Side-chain replacements in a minibinder against a Caudoviricetes KOW domain protein

The starting design was a helical minibinder of 93 residues, set against a KOW domain-containing protein from Caudoviricetes.

Target sequence: MNPLDITKSDIGKTLRIETKVKSKPIRGKIVEVINHTSYVRVELATGFATRGMMLTADNDVSFED

Starting binder sequence: SREEYERLVREAIRLLAQAKRLLEALERAGVTTDEAESLRAIYEFLKGQVSRLIKHPEEVELRPVRDAIANLRRLIRALRAVARRYGVPVPSN

In silico complex, binder last:
Amino acid sequence: MNPLDITKSDIGKTLRIETKVKSKPIRGKIVEVINHTSYVRVELATGFATRGMMLTADNDVSFED
Amino acid sequence: SREEYERLVREAIRLLAQAKRLLEALERAGVTTDEAESLRAIYEFLKGQVSRLIKHPEEVELRPVRDAIANLRRLIRALRAVARRYGVPVPSN
């Protein structure tokens, strides 16, 4: 999906972010969303605890709930 | 401010280079574990984020740059731990 379509209503869902290493996606439960014009900032509960990251339309994401 | 943004982006670039050198050292030593592959995937993702911050400075607030720095520091710590576990000498920064 387009990451810019992620909203605060998706808090609690598990986000899957594809990487260049196909077998190693980044996964985490969404705990915060801040929408901007050209990117979305998400905070994920991951192996590094809650970590913020910027996602753009170039990122390939999906929900795993 | 713009000065702070540029300073933070320079720090992110330095950290990215450090992570790259650690990954190269692991690869030269033949450390191809599942953990090392996961850390390489995180490196590639963060490289993409830093590239975006360089290309579009006027559209990005400081928080994404600070996030990238924090994530890079965690990545470097993890890479050093893997290197230590497998007895791989780490390059100086």

The binder lay on the target with its second and third helices and the loop between them. From helix 2, Phe45 sat among the target's Ile17, Ile26, Met53 and Leu55, Gln49 hydrogen-bonded to the backbone of target Met54, and Asp34 paired with target Lys24. From helix 3, Asp67 formed a salt bridge with target Arg41, and Asn71 bonded to the backbone of target Gly52.

All structures and outcomes here were computed, not measured, with each sequence change judged from its predicted interface. Each mutant was built on the best design so far, called the baseline, and compared with it.

1. Under Gln49→Glu + Ala70→Arg, the interface was predicted to become much weaker. Gln49 had bonded to the backbone of target Met54, while Ala70 had made no consistent contact. The mutant could not be placed reliably on the target, so neither replacement could be singled out.

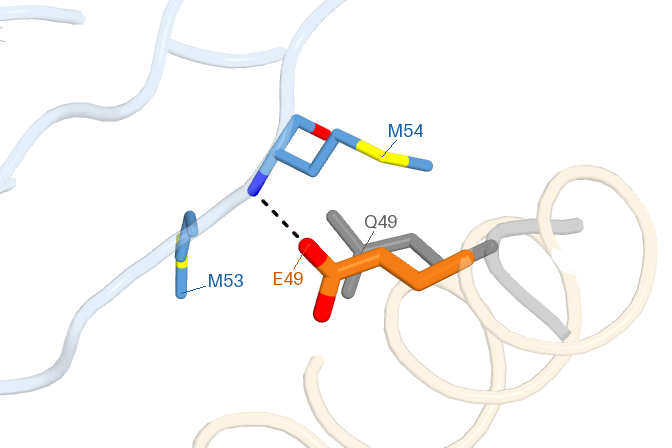
Gln49→Glu beside target Met53 and Met54, with the old side chain gray, the new one orange and the target's residues blue. In every panel, a dashed line is a polar contact in that particular model; the text goes by what most predictions agree on, which may be fewer bonds.

2. The modeled complex suggested that Glu44→Ala + Phe45→Leu loosened binding. Ala44 only grazed target Lys20, where the glutamate had packed. Leu45 kept the target's Ile17, Ile26 and Met53 but no longer reached Leu55, and binder Pro64 came off target Met54. Both side chains had shrunk, and the lost packing probably outweighed a new contact between binder Arg40 and target Val21.

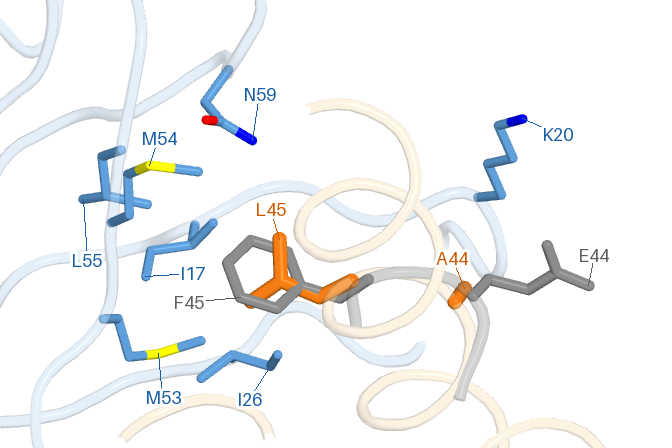
Phe45→Leu and Glu44→Ala, with target Ile17, Lys20, Ile26, Met53 and Leu55.

3. The Ala41→Val + Phe45→Tyr change seemed to hurt predicted binding badly, leaving no trustworthy pose. Ala41 had fitted against target Thr19 and Val21, where a branched side chain may lack room. Tyrosine would also bring a hydroxyl into the hydrophobic patch occupied by Phe45. Either could have been responsible.

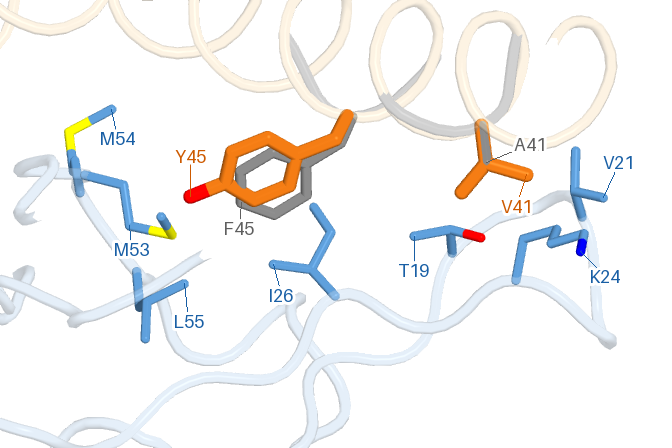
Phe45→Tyr and Ala41→Val laid onto the earlier design's pose, near target Thr19, Val21, Ile26, Met53 and Leu55.

4. From what the model said, Val60→Ile + Arg74→Asn likely diminished binding severely. Val60, in the binder's loop, had just brushed target Tyr39, and Arg74 had packed against target Arg51 despite their like charges. No dependable complex emerged, and these modest contacts did not explain so large a loss.

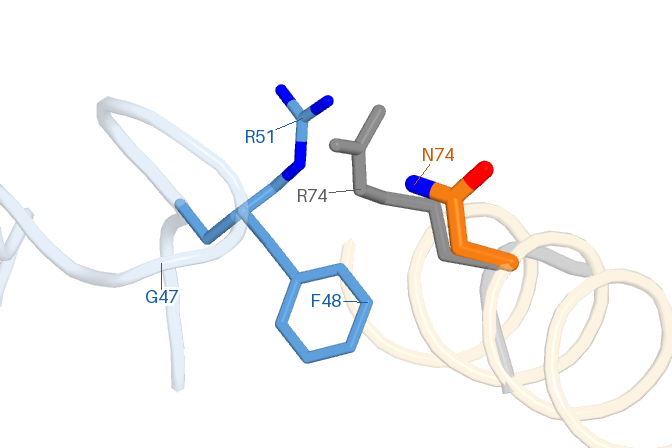
Arg74→Asn laid onto the earlier design's pose, near target Gly47, Phe48 and Arg51.

5. In silico, the affinity of Glu44→Ala + Asp67→Glu fell far below the baseline, and its placement became uncertain. Ala44 had been compatible with a defined complex in mutant 2, which cast suspicion on Glu67. Asp67 had both paired with target Arg41 and lain against target Gly52, a fit that an extra methylene might spoil.

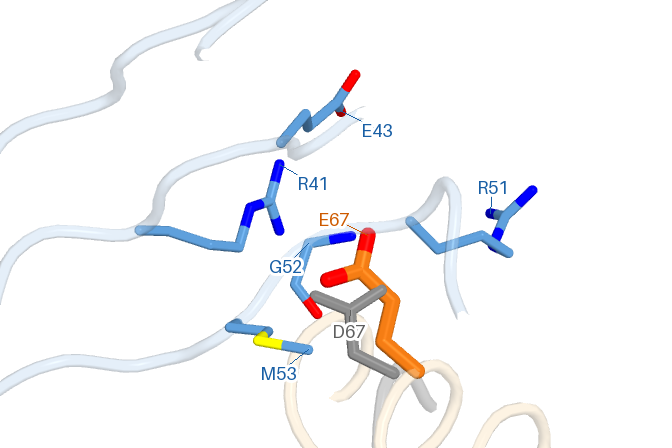
Asp67→Glu, with target Arg41, Arg51, Gly52 and Met53.

6. The binder with Asp34→Glu + Glu37→Tyr was expected to bind less avidly than the baseline. Glu34 kept the salt bridge to target Lys24. Tyr37 packed on that lysine as the glutamate had, and added contact with target Val21 and a hydrogen bond to target Ser23. These gains did not account for the decline, though removing an acid beside the lysine may have mattered.

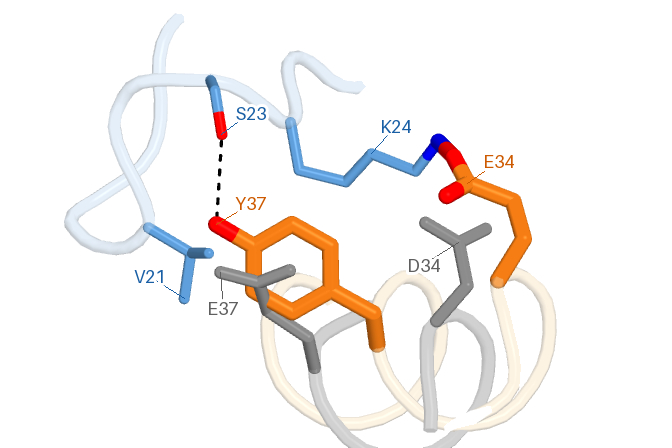
Glu37→Tyr and Asp34→Glu, with target Val21, Ser23 and Lys24.

7. Under Glu61→Gly + Pro64→Glu, the predicted interface became neither stronger nor weaker, and the baseline stood. Gly61 gave up faint contacts with target His36 and Tyr39. Glu64, on helix 3, preserved the proline's packing on target Tyr39 and Met54 and added a hydrogen bond to the tyrosine. Small gains and losses may have canceled.

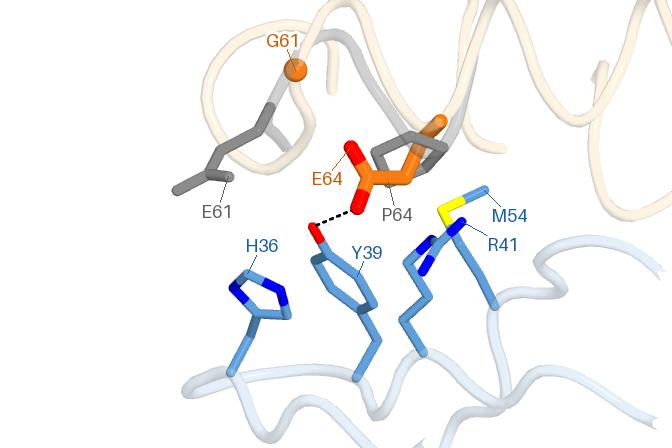
Pro64→Glu and Glu61→Gly, with target His36, Tyr39, Arg41 and Met54.

8. The modeled complex suggested that Ser38→Asn + Asp67→Glu loosened binding greatly. Binder Ser38 had hardly met target Lys24, whereas Asn38 bonded to it and packed on target Phe48. Glu67 retained the bridge to target Arg41 but rested on target Met54 instead of Gly52. Meanwhile, binder Ala41 left target Thr19 and Val21, and Gln49 lost its backbone bond, as though the longer side chains had shifted helix 2.

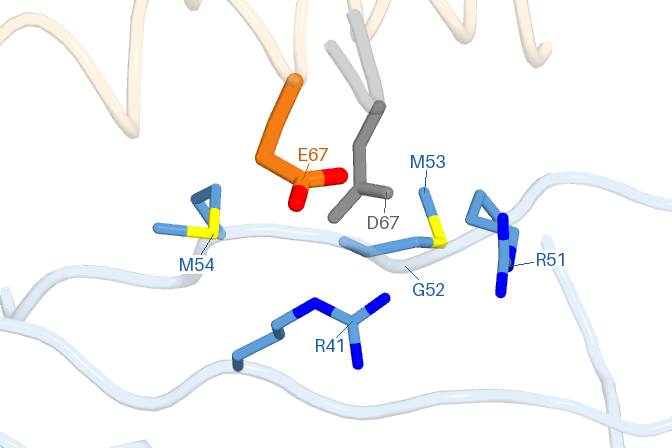
Asp67→Glu, with target Arg41, Gly52 and Met54.

9. The Ser38→Gln + Gln49→Tyr change seemed to do serious harm to predicted binding. With no credible pose to inspect, I could only infer a cause. A tyrosine ring would struggle to reproduce Gln49's bond to the backbone of target Met54, and Gln38 added bulk near target Lys24.

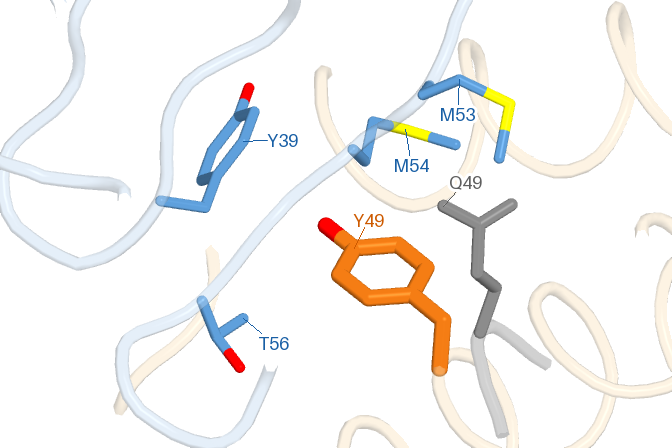
Gln49→Tyr, with target Tyr39, Met53, Met54 and Thr56.

10. From what the model said, Ile42→Leu + Gln49→Glu likely enhanced binding, and both entered the baseline. Ile42 had packed on target Phe48, while Leu42 lightly touched the target's Ile26, Phe48 and Met53. Glu49 kept the backbone bond to target Met54 and now packed against that residue too, and binder Arg40 reached target Val21. Since mutant 1 also carried Glu49, its failure probably involved Arg70 or the absence of Leu42.

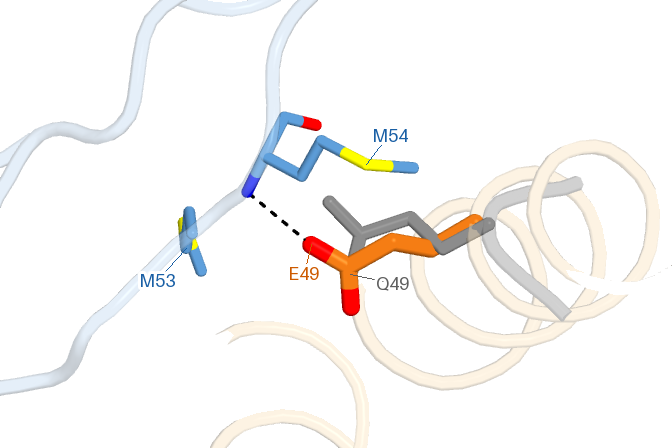
Gln49→Glu, with target Met53 and Met54.

11. In silico, the affinity of Glu49→Ile + Asp67→Thr declined steeply, and no convincing complex formed. Isoleucine's side chain cannot hydrogen-bond to the backbone of target Met54, and threonine has no charge to offer target Arg41. A polar anchor was thus removed from each contacting helix, a plausible reason for the loss.

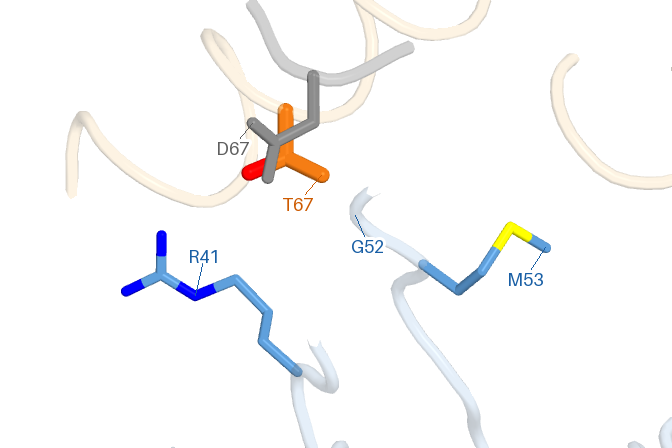
Asp67→Thr, with target Arg41, Gly52 and Met53.

12. The binder with Glu37→Asp + Leu53→Met was expected to bind more avidly, and it became the baseline. Asp37 kept both the negative charge and the packing against target Lys24. The binder's new Met53 touched target Met54 more lightly than the leucine had. Binder Glu61 settled on target His36, while binder Arg74 stopped packing on target Arg51. The contacts offered no clear reason for the gain.

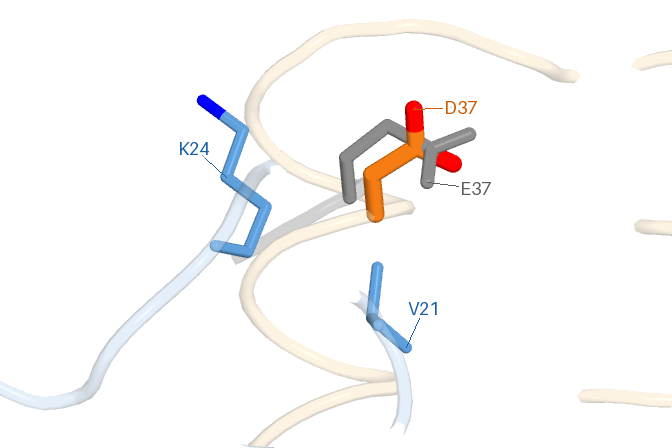
Glu37→Asp, with target Val21 and Lys24.

13. Under Phe45→Gln + Met53→Ile, the interface was predicted to become far weaker, with the binder's position unresolved. Binder Met53 had been only marginally in contact with target Met54. The likelier cause was Gln45, which replaced an aromatic ring with a polar amide in the target's hydrophobic patch.

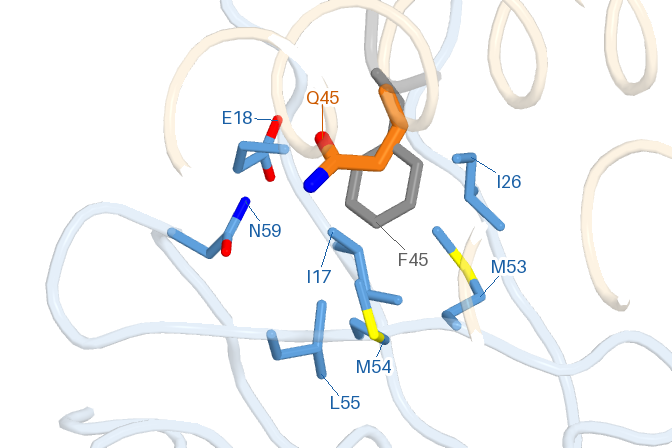
Phe45→Gln, with target Ile17, Ile26, Met53 and Leu55.

14. The modeled complex suggested that Ser38→Asp + Phe45→His loosened binding drastically, and the pose itself was unreliable. Histidine kept a ring, but a smaller, more polar one, presumably ill suited to target Ile17, Ile26, Met53 and Leu55. Any attraction between Asp38 and target Lys24 did not rescue the mutant.

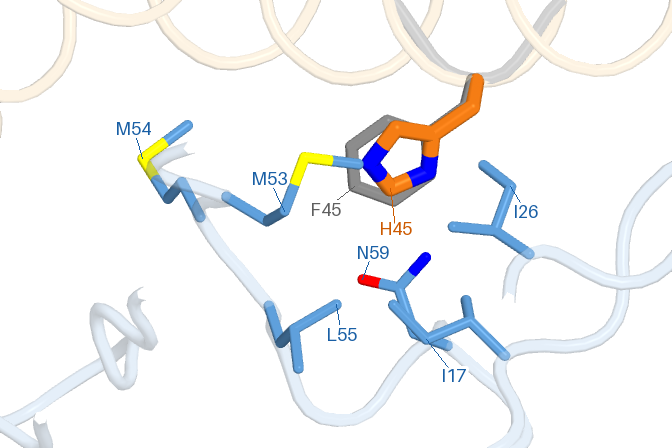
Phe45→His laid onto the earlier design's pose, with target Ile17, Ile26, Met53 and Leu55.

15. The Phe45→Val + Glu61→Ile change seemed to hurt predicted binding heavily, again without a secure placement. Ile61 could not make the glutamate's side-chain hydrogen bond to target His36. Valine was hydrophobic but probably too short to span the patch, given that even leucine had missed target Leu55.

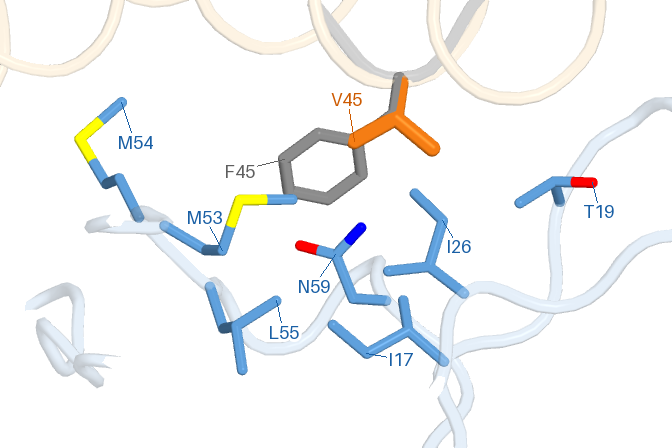
Phe45→Val laid onto the earlier design's pose, with target Ile17, Ile26, Met53 and Leu55.

16. From what the model said, Arg52→Phe + Glu61→Leu likely enhanced binding, and both were carried forward. Phe52 covered target Met54 and Thr56 as the arginine had, with a ring that may suit methionine better. Leu61 traded the hydrogen bond to target His36 for a backbone bond to target Tyr39, while still packing on the histidine. Binder Met53 now packed on target Met54, and binder Glu59 on target Ser38. The credit could not be divided.

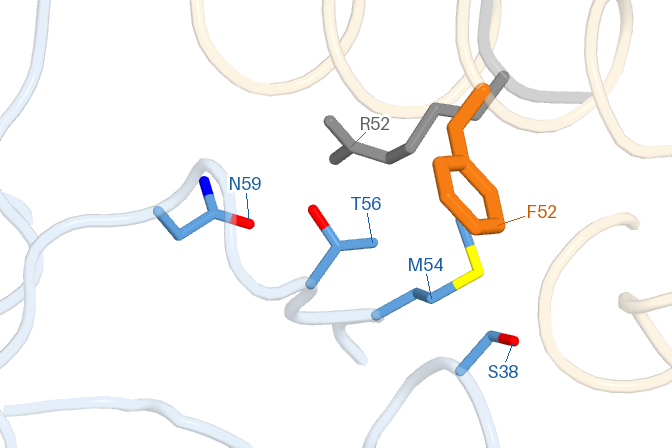
Arg52→Phe, with target Ser38, Met54 and Thr56.

17. In silico, the affinity of Asp34→Asn + Ser38→Thr declined relative to the baseline. Asn34 reduced the salt bridge with target Lys24 to a neutral hydrogen bond and packing, and Thr38 only skimmed target Lys24 and Phe48. The binder's loop also shifted: Leu61 moved from target His36 to Tyr39, and Glu59 and Val60 lost their packing on target Ser38 and Met54. Both the missing charge and the shift may have contributed.

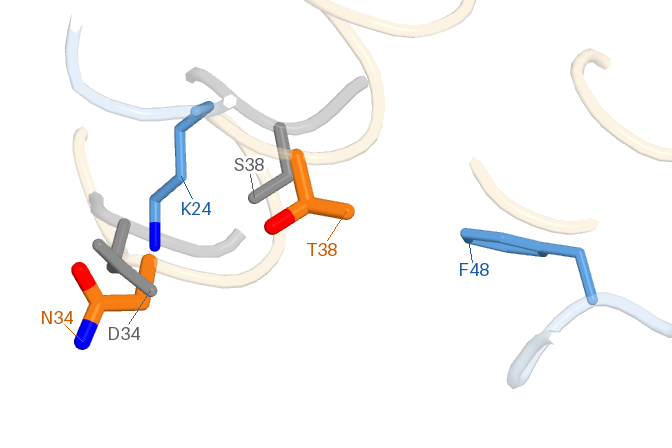
Asp34→Asn and Ser38→Thr, with target Lys24 and Phe48.

18. The binder with Leu42→Asp + Arg74→Gln was expected to bind about as avidly as the baseline, which was retained. Asp42 exchanged slight contacts with target Ile26 and Met53 for a salt bridge to target Arg51. Gln74 removed a like charge near that arginine but made no lasting contact. The electrostatics looked better, yet the cost of desolvating the aspartate may have offset them.

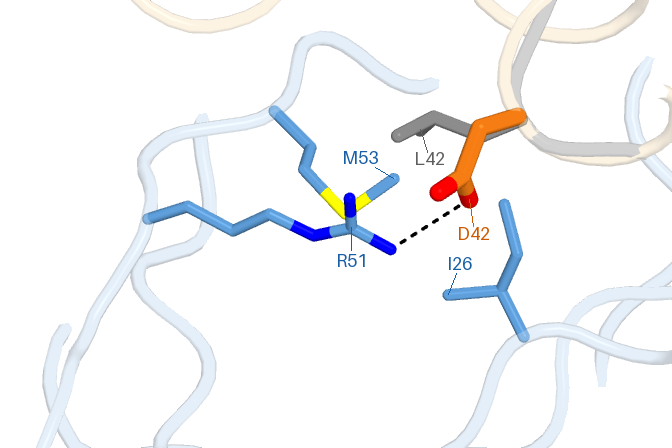
Leu42→Asp, with target Ile26, Arg51 and Met53.

19. Under Asp34→Trp + Phe52→Tyr, the interface was predicted to become weaker. Tyr52 preserved the packing on target Met54 and Thr56. Trp34 leaned on target Lys24 without a salt bridge, although binder Ser38 gained a hydrogen bond there. The loop shifted as in mutant 17, which had also lost Asp34, making that acid the more likely explanation.

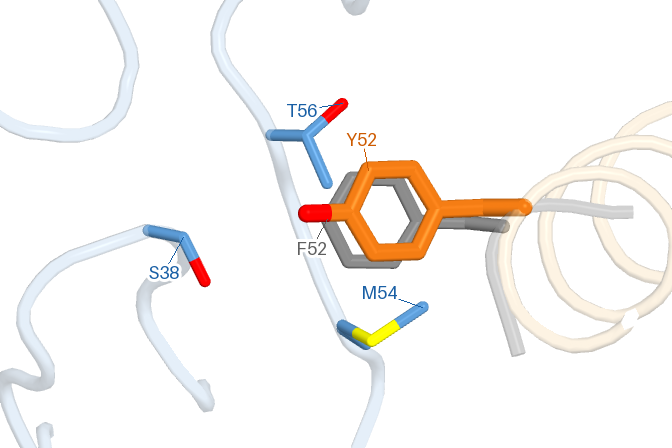
Phe52→Tyr, with target Ser38, Met54 and Thr56.

The best design overall was mutant 16, which combined Glu37→Asp, Ile42→Leu, Gln49→Glu, Arg52→Phe, Leu53→Met and Glu61→Leu. It had a confidently modeled interface and was predicted to bind far better than the start.

Final binder sequence: SREEYERLVREAIRLLAQAKRLLEALERAGVTTDEADSLRALYEFLKGEVSFMIKHPEEVLLRPVRDAIANLRRLIRALRAVARRYGVPVPSN

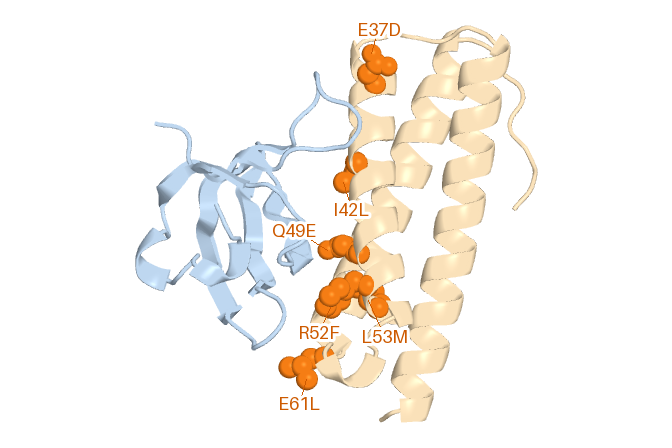
The whole final complex, with the target pale blue, the binder pale orange and the side chains that differ from the start as orange spheres.

The predictions favored a large, nonpolar ring at binder position 45, filling the patch formed by target Ile17, Ile26, Met53 and Leu55. Every mutant that replaced Phe45 fared worse, although each carried a second replacement. Around target Met54, they favored a hydrogen-bonding side chain at binder position 49, with glutamate in the best design, and hydrophobic cover from Phe52, Met53, Val60 and Pro64. Binder Leu61 extended that surface to target His36.

The target's basic residues appeared to want short acids: Asp34 and Asp37 beside target Lys24, and Asp67 against target Arg41, with binder Asn71 holding the backbone of target Gly52 nearby. Binder positions 42 and 64 looked more tolerant.

On the same paired evidence, the predictions argued against lengthening or neutralizing Asp67, removing the charge at 34, placing isoleucine or tyrosine at 49, and enlarging the binder's Ser38 or Ala41. Added contacts alone did not reliably improve predicted binding, and the favored designs all kept the Phe45 packing, the backbone bond from position 49 and the salt bridges from Asp34 and Asp67.